# Reshaping a nanobody against an archaeal helix-turn-helix protein

Our starting design was a 125-residue nanobody, modelled with its CDR loops and one framework face against a largely helical patch of an archaeal HTH cro/C1-type domain-containing protein.

Target sequence: MSASNSEDATTLIRRSLERELGLLEMKKRLTQEQIKEFERQYGMDSTEFIKRFEAGKLGDSQDCFEWWGLLRGLGAIEKEIKKARAVLFS

Starting nanobody: QVQLQESGGGLVQAGGSLRLSCAASGRTDSIIIMGWFRKAPGKEREFVAAIVFRDGSIYYADSVKGRFAFSRDNAKNTVYLQMNSLKPEDTAVYYCVARRFRPRSPGSLRRDTYWGQGTQVTVSS

Computed backbone of the complex, before any changes:
Amino acid sequence: MSASNSEDATTLIRRSLERELGLLEMKKRLTQEQIKEFERQYGMDSTEFIKRFEAGKLGDSQDCFEWWGLLRGLGAIEKEIKKARAVLFS
Amino acid sequence: QVQLQESGGGLVQAGGSLRLSCAASGRTDSIIIMGWFRKAPGKEREFVAAIVFRDGSIYYADSVKGRFAFSRDNAKNTVYLQMNSLKPEDTAVYYCVARRFRPRSPGSLRRDTYWGQGTQVTVSS
Repeated sequence: MSASNSEDATTLIRRSLERELGLLEMKKRLTQEQIKEFERQYGMDSTEFIKRFEAGKLGDSQDCFEWWGLLRGLGAIEKEIKKARAVLFS
Repeated sequence: QVQLQESGGGLVQAGGSLRLSCAASGRTDSIIIMGWFRKAPGKEREFVAAIVFRDGSIYYADSVKGRFAFSRDNAKNTVYLQMNSLKPEDTAVYYCVARRFRPRSPGSLRRDTYWGQGTQVTVSS
């Protein structure tokens, strides 16, 4: 195996991770915009919403589980972005 | 379309245990969150527990922390709720819930949540 073959494989892996990071950041932006729509629609910031929802104070409307799911899904996306950046820029 | 089938409910003495199961079928490859809610007589339906599939994070309502354990069988699209140290106040119909991710336009709100039919849990004193 030549050195150029090893560099080609490393370059392909890096490009794949950069593409994945770009997709994750797009998903983050879209998720944040959907969250803002719920905040606007219900006149409540997401920090207050999570407290009330997880304490059982808001009931179970379809919108509440959707909004909660977006907020917790955003956290998961942000963890993945942090991991991808740590690999790319370490 | 996602269909959710709960099982494992029943009658149990206070201090006892039950294990609920929820199997998902249909368009399950896009499910990103599964969880449990419960509805007791005279109360609002409330959040119990949920898992985020992407990172495995599990969230519990304060009233069940330390007593209930949520788990997932990745191979079977099935989630479980192990309920220990049951109290009469845990008596409720327990509903499985799932959320799908679907691409959508910015600024558009879509409902991607599916509910099961519920399973009764009764805890006698």

Numbering runs sequentially along each chain, without an antibody scheme. Every structure and binding effect you will meet here was computed, and none was measured.

The binder's Ile33, Phe37, Val97, Arg99 and Thr113 gathered around target Phe65, while its Phe47, Ala50 and Tyr59 lay against target Trp68. CDR2 continued along that helix, past the target's Arg72 and Ala76. Salt bridges tied binder Arg45 to target Asp60, Asp55 to Lys79, Arg99 to Glu66, and Arg111 to Asp63.

Each variant was built on the best design so far, which I'll call the working design, and compared with it.

## 1. Binder positions 29 and 54

We began with serine in place of Asp29 and leucine in place of Arg54, and the predicted interaction benefited greatly. Position 29 made no steady contact either way. Arg54, in CDR2, had lain against target Ala76, Ile77 and Glu80, with its positive charge close to target Lys27. Leucine kept the packing without the repulsion, which is the likelier explanation. Binder Asp62 also gained a backbone hydrogen bond to target Glu54. Both substitutions were carried forward.

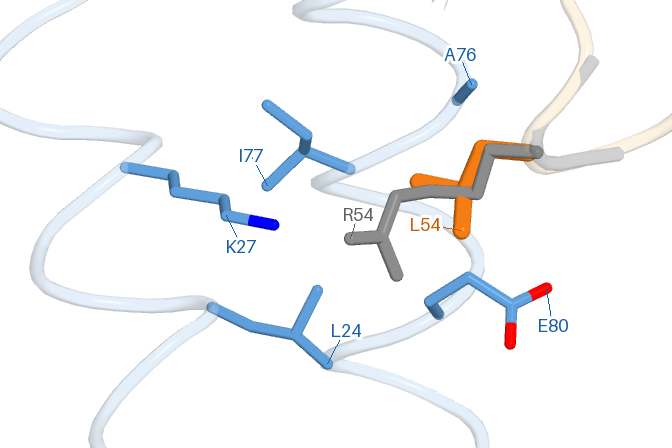
Leucine in place of Arg54 near target Lys27, Ala76, Ile77 and Glu80, with the old side chain gray, the new one orange and target residues blue. Here and below, any dashes link polar atoms that lie close in one sampled model; the text follows the consensus of the predictions, so the two can differ.

## 2. Binder positions 55 and 109

Histidine in place of Asp55, with tryptophan in place of Leu109, was likely to be very detrimental to binding. The variant had no reliable pose, so we can only reason from the old contacts. Histidine would give up the negative charge facing target Lys79, and tryptophan might crowd the spot where leucine met target Phe38.

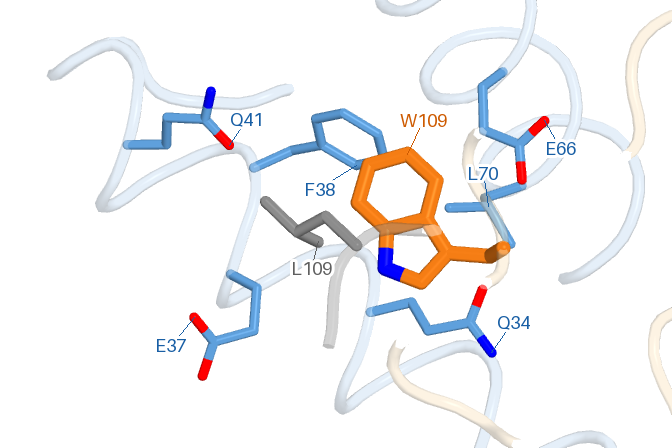
Tryptophan in place of Leu109, laid onto the earlier pose near target Gln34, Phe38 and Gln41.

## 3. Binder positions 54 and 59

The binder next received isoleucine in place of Leu54 and phenylalanine in place of Tyr59. What followed for predicted binding was severe impairment. Isoleucine, which branches closer to the backbone, lost target Ile77. Phenylalanine kept target Trp68 and Arg72 and added Glu54, but lacked tyrosine's hydroxyl. Either modest change could have been responsible.

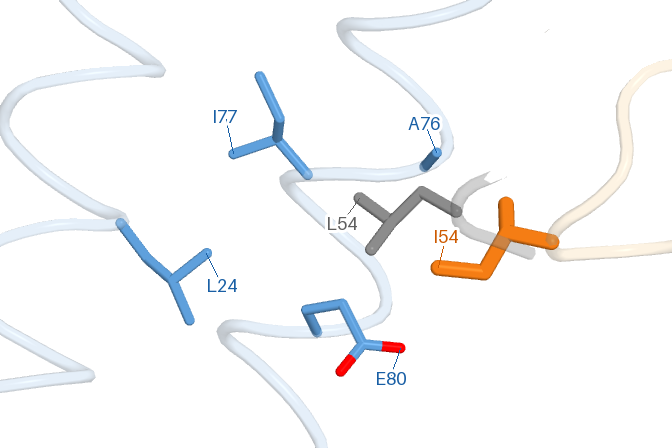
Isoleucine in place of Leu54, with target Ala76, Ile77 and Glu80.

## 4. Binder positions 97 and 98

In our screen, aspartate in place of Val97 and glutamate in place of Ala98 were predicted to weaken binding greatly. No trustworthy pose emerged. At the base of CDR3, valine had rested on target Phe65 and alanine had grazed it. Burying acids beside an aromatic ring would probably cost them their water with little in return.

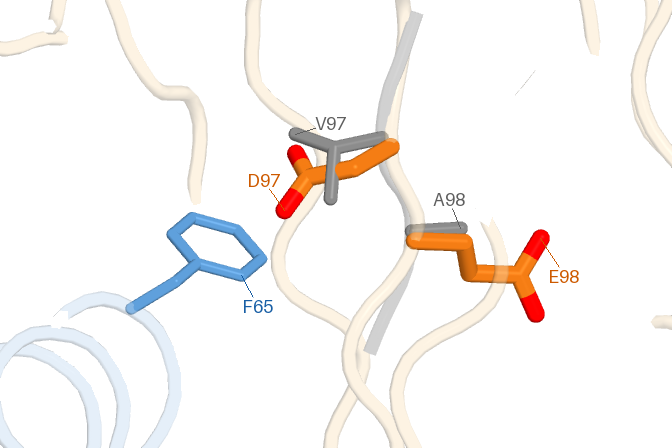
Aspartate and glutamate in place of Val97 and Ala98, laid onto the earlier pose beside target Phe65.

## 5. Binder positions 52 and 109

Isoleucine in place of Val52 and glutamine in place of Leu109, set against the working design, gave a predicted advantage to the variant. Valine had met only target Arg72, whereas the longer isoleucine also reached Trp68, plausibly filling space along the helix. Glutamine gave up target Phe38 without finding a steady partner, and binder Ile33 slipped off Trp68. We kept both substitutions.

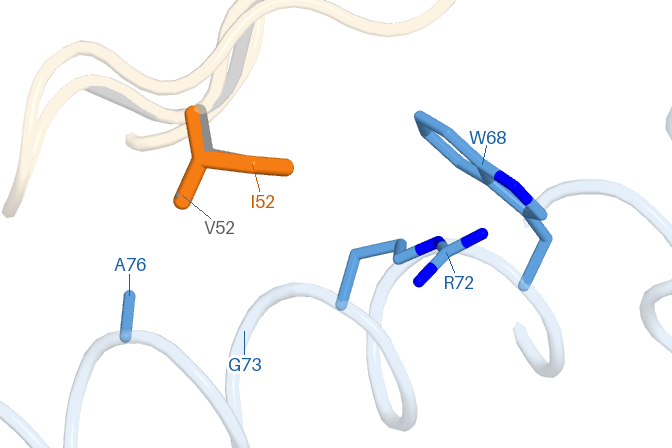
Isoleucine in place of Val52, with target Trp68 and Arg72.

## 6. Binder positions 99 and 104

With tyrosine in place of Arg99 and tryptophan in place of Arg104, the modelled interaction suffered badly. Arg99 by now lay only against target Glu66, and tyrosine added Phe65, Gly69 and Leu70. Tryptophan reached target Lys27, where Arg104 had held nothing steadily. So contacts grew while the prediction fell, and they don't explain why.

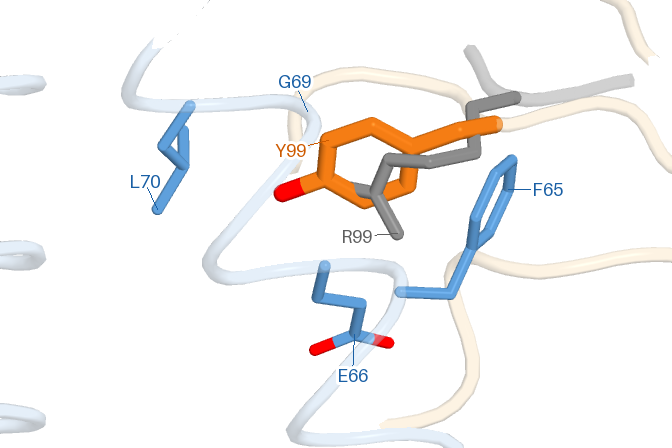
Tyrosine in place of Arg99, with target Phe65, Glu66, Gly69 and Leu70.

## 7. Binder positions 54 and 55

Proline in place of Leu54, with serine in place of Asp55, was expected to harm binding severely. This variant could not be placed with confidence. Proline might distort CDR2 and forfeit leucine's reach to target Ile77, while serine could not form the salt bridge to target Lys79.

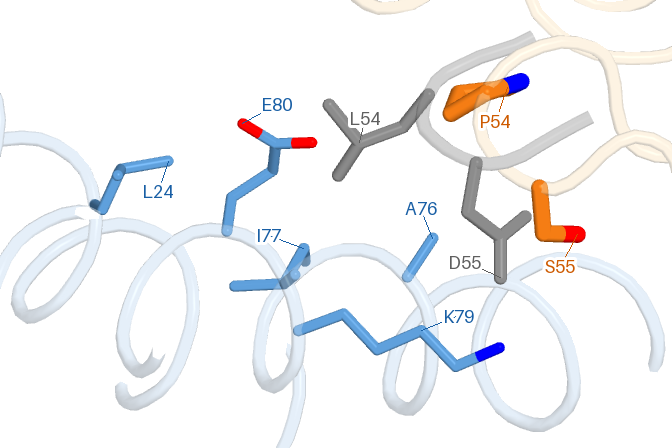
Proline and serine in place of Leu54 and Asp55, laid onto the earlier pose near target Ala76, Ile77, Lys79 and Glu80.

## 8. Binder positions 33, 54 and 101

We then put proline in place of Ile33, isoleucine in place of Leu54 and leucine in place of Phe101. A large predicted impairment followed. Proline kept target Phe65 and Gly69, though it may have strained CDR1. Position 101 traded a glancing contact with target Lys27 for one with Leu70. Isoleucine again covered less than Leu54 had, this time missing target Glu80, which suggested that shape mattered here as well as hydrophobicity.

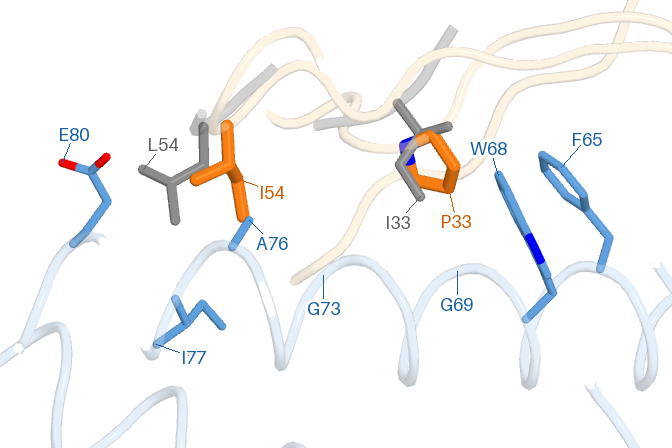
Isoleucine in place of Leu54 and proline in place of Ile33, with target Phe65, Gly69, Ala76, Ile77 and Glu80.

## 9. Binder positions 33, 52 and 99

Alanine in place of Ile33, valine in place of Ile52 and leucine in place of Arg99 were predicted to leave binding about unchanged. Leucine spread beyond target Glu66 onto Phe65 and Gly69. Meanwhile, alanine only brushed Phe65 and Trp68, and valine lost Trp68. Gains and losses may have cancelled, and the working design stayed.

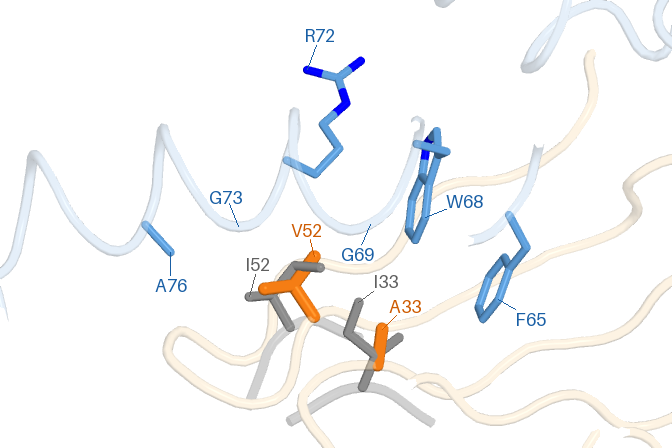
Valine in place of Ile52 and alanine in place of Ile33, with target Phe65, Trp68 and Arg72.

## 10. Binder positions 50 and 59

For glycine in place of Ala50 and glutamine in place of Tyr59, the predicted advantage went heavily to the working design. Glycine scarcely reached target Trp68, where alanine's methyl had rested. Glutamine still met Trp68 and hydrogen-bonded to target Arg72, but offered no ring to lie against them. Binder Asp55 also lost its salt bridge, so thinning this patch may have unsettled CDR2 more widely.

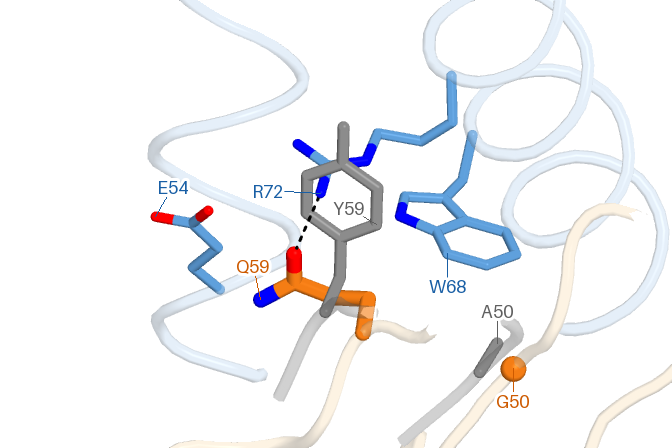
Glutamine in place of Tyr59 and glycine in place of Ala50, with target Glu54, Trp68 and Arg72.

## 11. Binder positions 33 and 55

With leucine in place of Ile33 and serine in place of Asp55, the computed interaction suffered greatly. Leucine held target Phe65 but lost Gly69. Serine still lay on target Ala76, without the salt bridge to Lys79. Every variant lacking Asp55 had now fared badly, so I suspect the missing charge, although it was never removed alone.

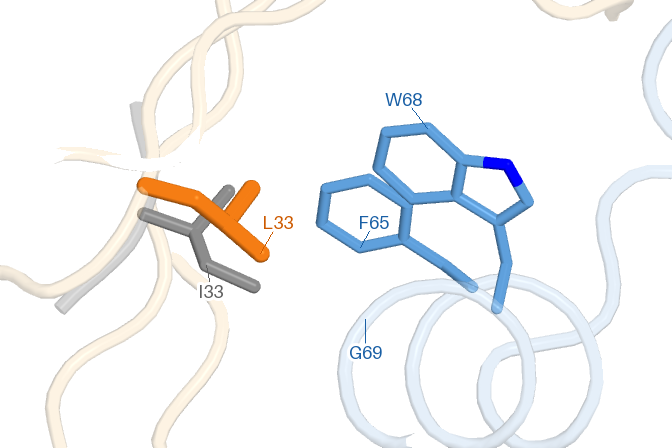
Leucine in place of Ile33, with target Phe65, Trp68 and Gly69.

## 12. Binder positions 99 and 104

Leucine in place of Arg99, with asparagine in place of Arg104, was likely neutral for binding. Leucine settled on target Phe65 rather than Glu66, which binder Arg111 now met. Position 104 had no steady partner before or after. Arginine seemed dispensable at both positions, but we kept the working design.

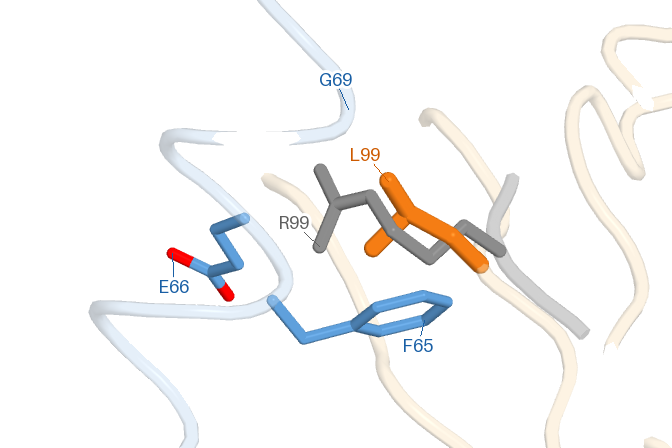
Leucine in place of Arg99, with target Phe65, Glu66 and Gly69.

## 13. Binder positions 55, 59 and 101

This variant took glutamate in place of Asp55, leucine in place of Tyr59 and tyrosine in place of Phe101. Predicted binding was severely impaired. With no dependable pose, the cause stayed open. Glutamate kept the charge but might have positioned it poorly for target Lys79, and leucine removed the ring beside target Trp68 and Arg72. Phe101 had only grazed target Lys27.

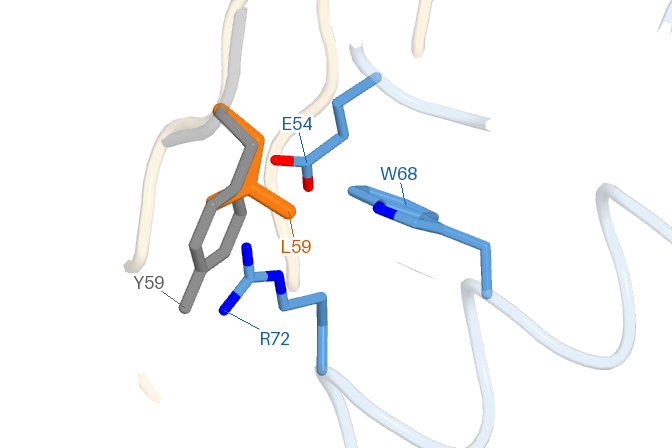
Leucine in place of Tyr59, laid onto the earlier pose near target Glu54, Trp68 and Arg72.

## 14. Binder positions 33 and 99

Alanine in place of Ile33 and leucine in place of Arg99 were predicted to strengthen binding. Alanine drew back from target Gly69 and only brushed Phe65 and Trp68, while leucine covered Phe65, Glu66 and Gly69. Perhaps the smaller residue made room for it. Notice that variant 9 differed from this one only in having valine at 52, which singles out Ile52 as helpful. Ala33 and Leu99 joined the working design.

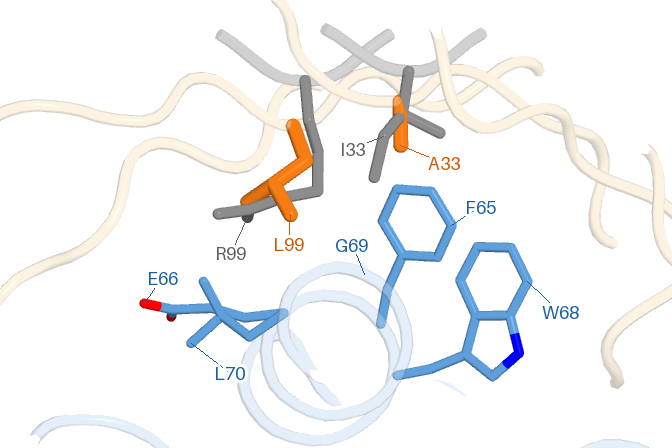
Leucine in place of Arg99 and alanine in place of Ile33, with target Phe65, Glu66, Trp68 and Gly69.

## 15. Binder positions 30 and 103

Aspartate in place of Ser30 and isoleucine in place of Pro103 produced a predicted tie with the working design. Neither original residue had a steady contact, nor did the aspartate. Isoleucine reached target Lys27 and Leu30 on another helix, but that added packing brought no net gain in this pairing. Neither substitution was kept.

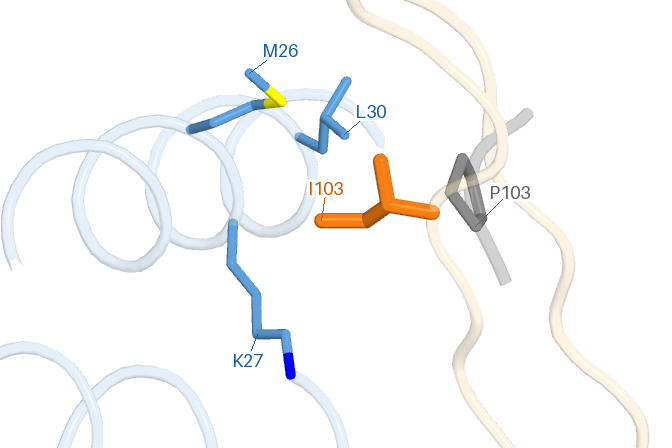
Isoleucine in place of Pro103, with target Met26, Lys27 and Leu30.

## 16. Binder positions 52, 101 and 104

With leucine in place of Ile52, glutamine in place of Phe101 and histidine in place of Arg104, the predicted interaction suffered greatly. Leucine kept target Trp68 and Arg72 but missed Gly73, which Ile52 now touched. Phe101 had come to rest on target Lys27, Leu30 and Leu70, and polar glutamine held none of them. Histidine lost a faint contact with target Gln34, and binder Asp55 lost its salt bridge. Reduced nonpolar packing seemed a plausible cause.

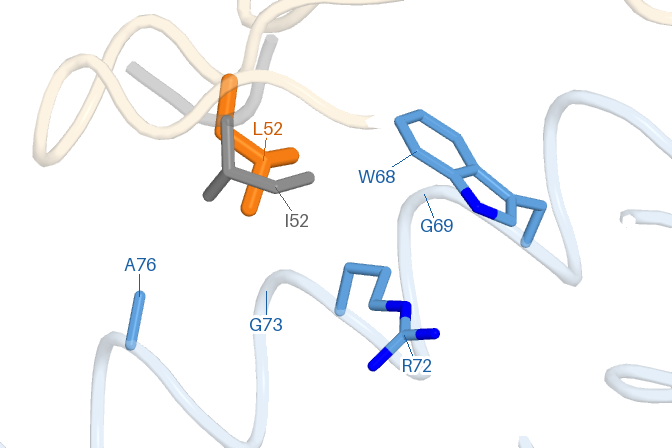
Leucine in place of Ile52, with target Trp68, Arg72 and Gly73.

## 17. Binder positions 57, 101 and 103

Isoleucine in place of Ser57, valine in place of Phe101 and isoleucine in place of Pro103 were likely beneficial for binding. Ile57 just brushed target Lys79, where serine had no steady contact. Val101 retained only a light touch on target Leu70, while Ile103 covered target Met26, Lys27 and Leu30, and binder Gln109 also reached Leu30. Since Ile103 had brought no gain in variant 15, it may have needed the room that Phe101 vacated. All three were kept.

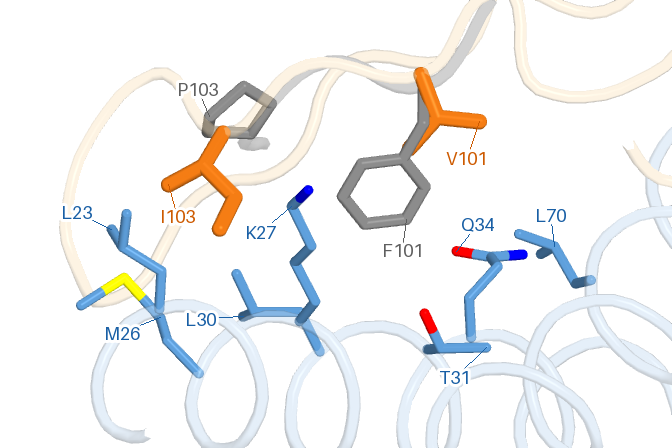
Valine in place of Phe101 and isoleucine in place of Pro103, with target Met26, Lys27, Leu30 and Leu70.

## What this target wants

Variant 17 was the best design overall, predicted to bind far better than the start, with a confidently modelled interface.

Final nanobody: QVQLQESGGGLVQAGGSLRLSCAASGRTSSIIAMGWFRKAPGKEREFVAAIIFLDGIIYYADSVKGRFAFSRDNAKNTVYLQMNSLKPEDTAVYYCVALRVRIRSPGSQRRDTYWGQGTQVTVSS

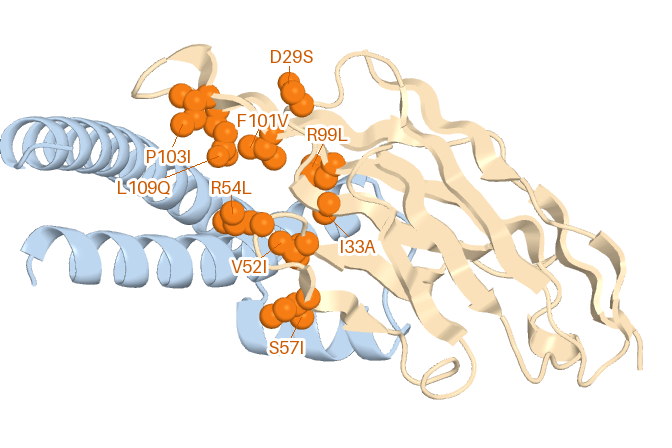
The whole final complex, with the target pale blue, the binder pale orange and side chains that differ from the start as orange spheres.

The predictions favored a nonpolar cover over target Phe65 and Trp68, built from the binder's Phe37, Ala50, Val97 and a small Ala33 paired with Leu99. Binder Ile52 and the aromatic Tyr59 spanned target Trp68 and Arg72, and uncharged Leu54 lay on target Ala76, Ile77 and Glu80. Binder Ile103, accompanied by the smaller Val101, extended the packing to target Met26, Lys27 and Leu30.

Around that core, they favored complementary charges: binder Asp55 facing target Lys79, Arg45 facing Asp60, and Arg111 facing Glu66. Binder Gln109 supplied a hydrogen bond to target Thr31.

On the same predictions, I would avoid positive charge at binder position 54, acids beside target Phe65, large aromatics at binder positions 99 and 104 together, and even conservative replacements for Ile52, Leu54, Asp55 or Tyr59. Most of these lessons came from combined substitutions, so they remain inferences for an experiment to test.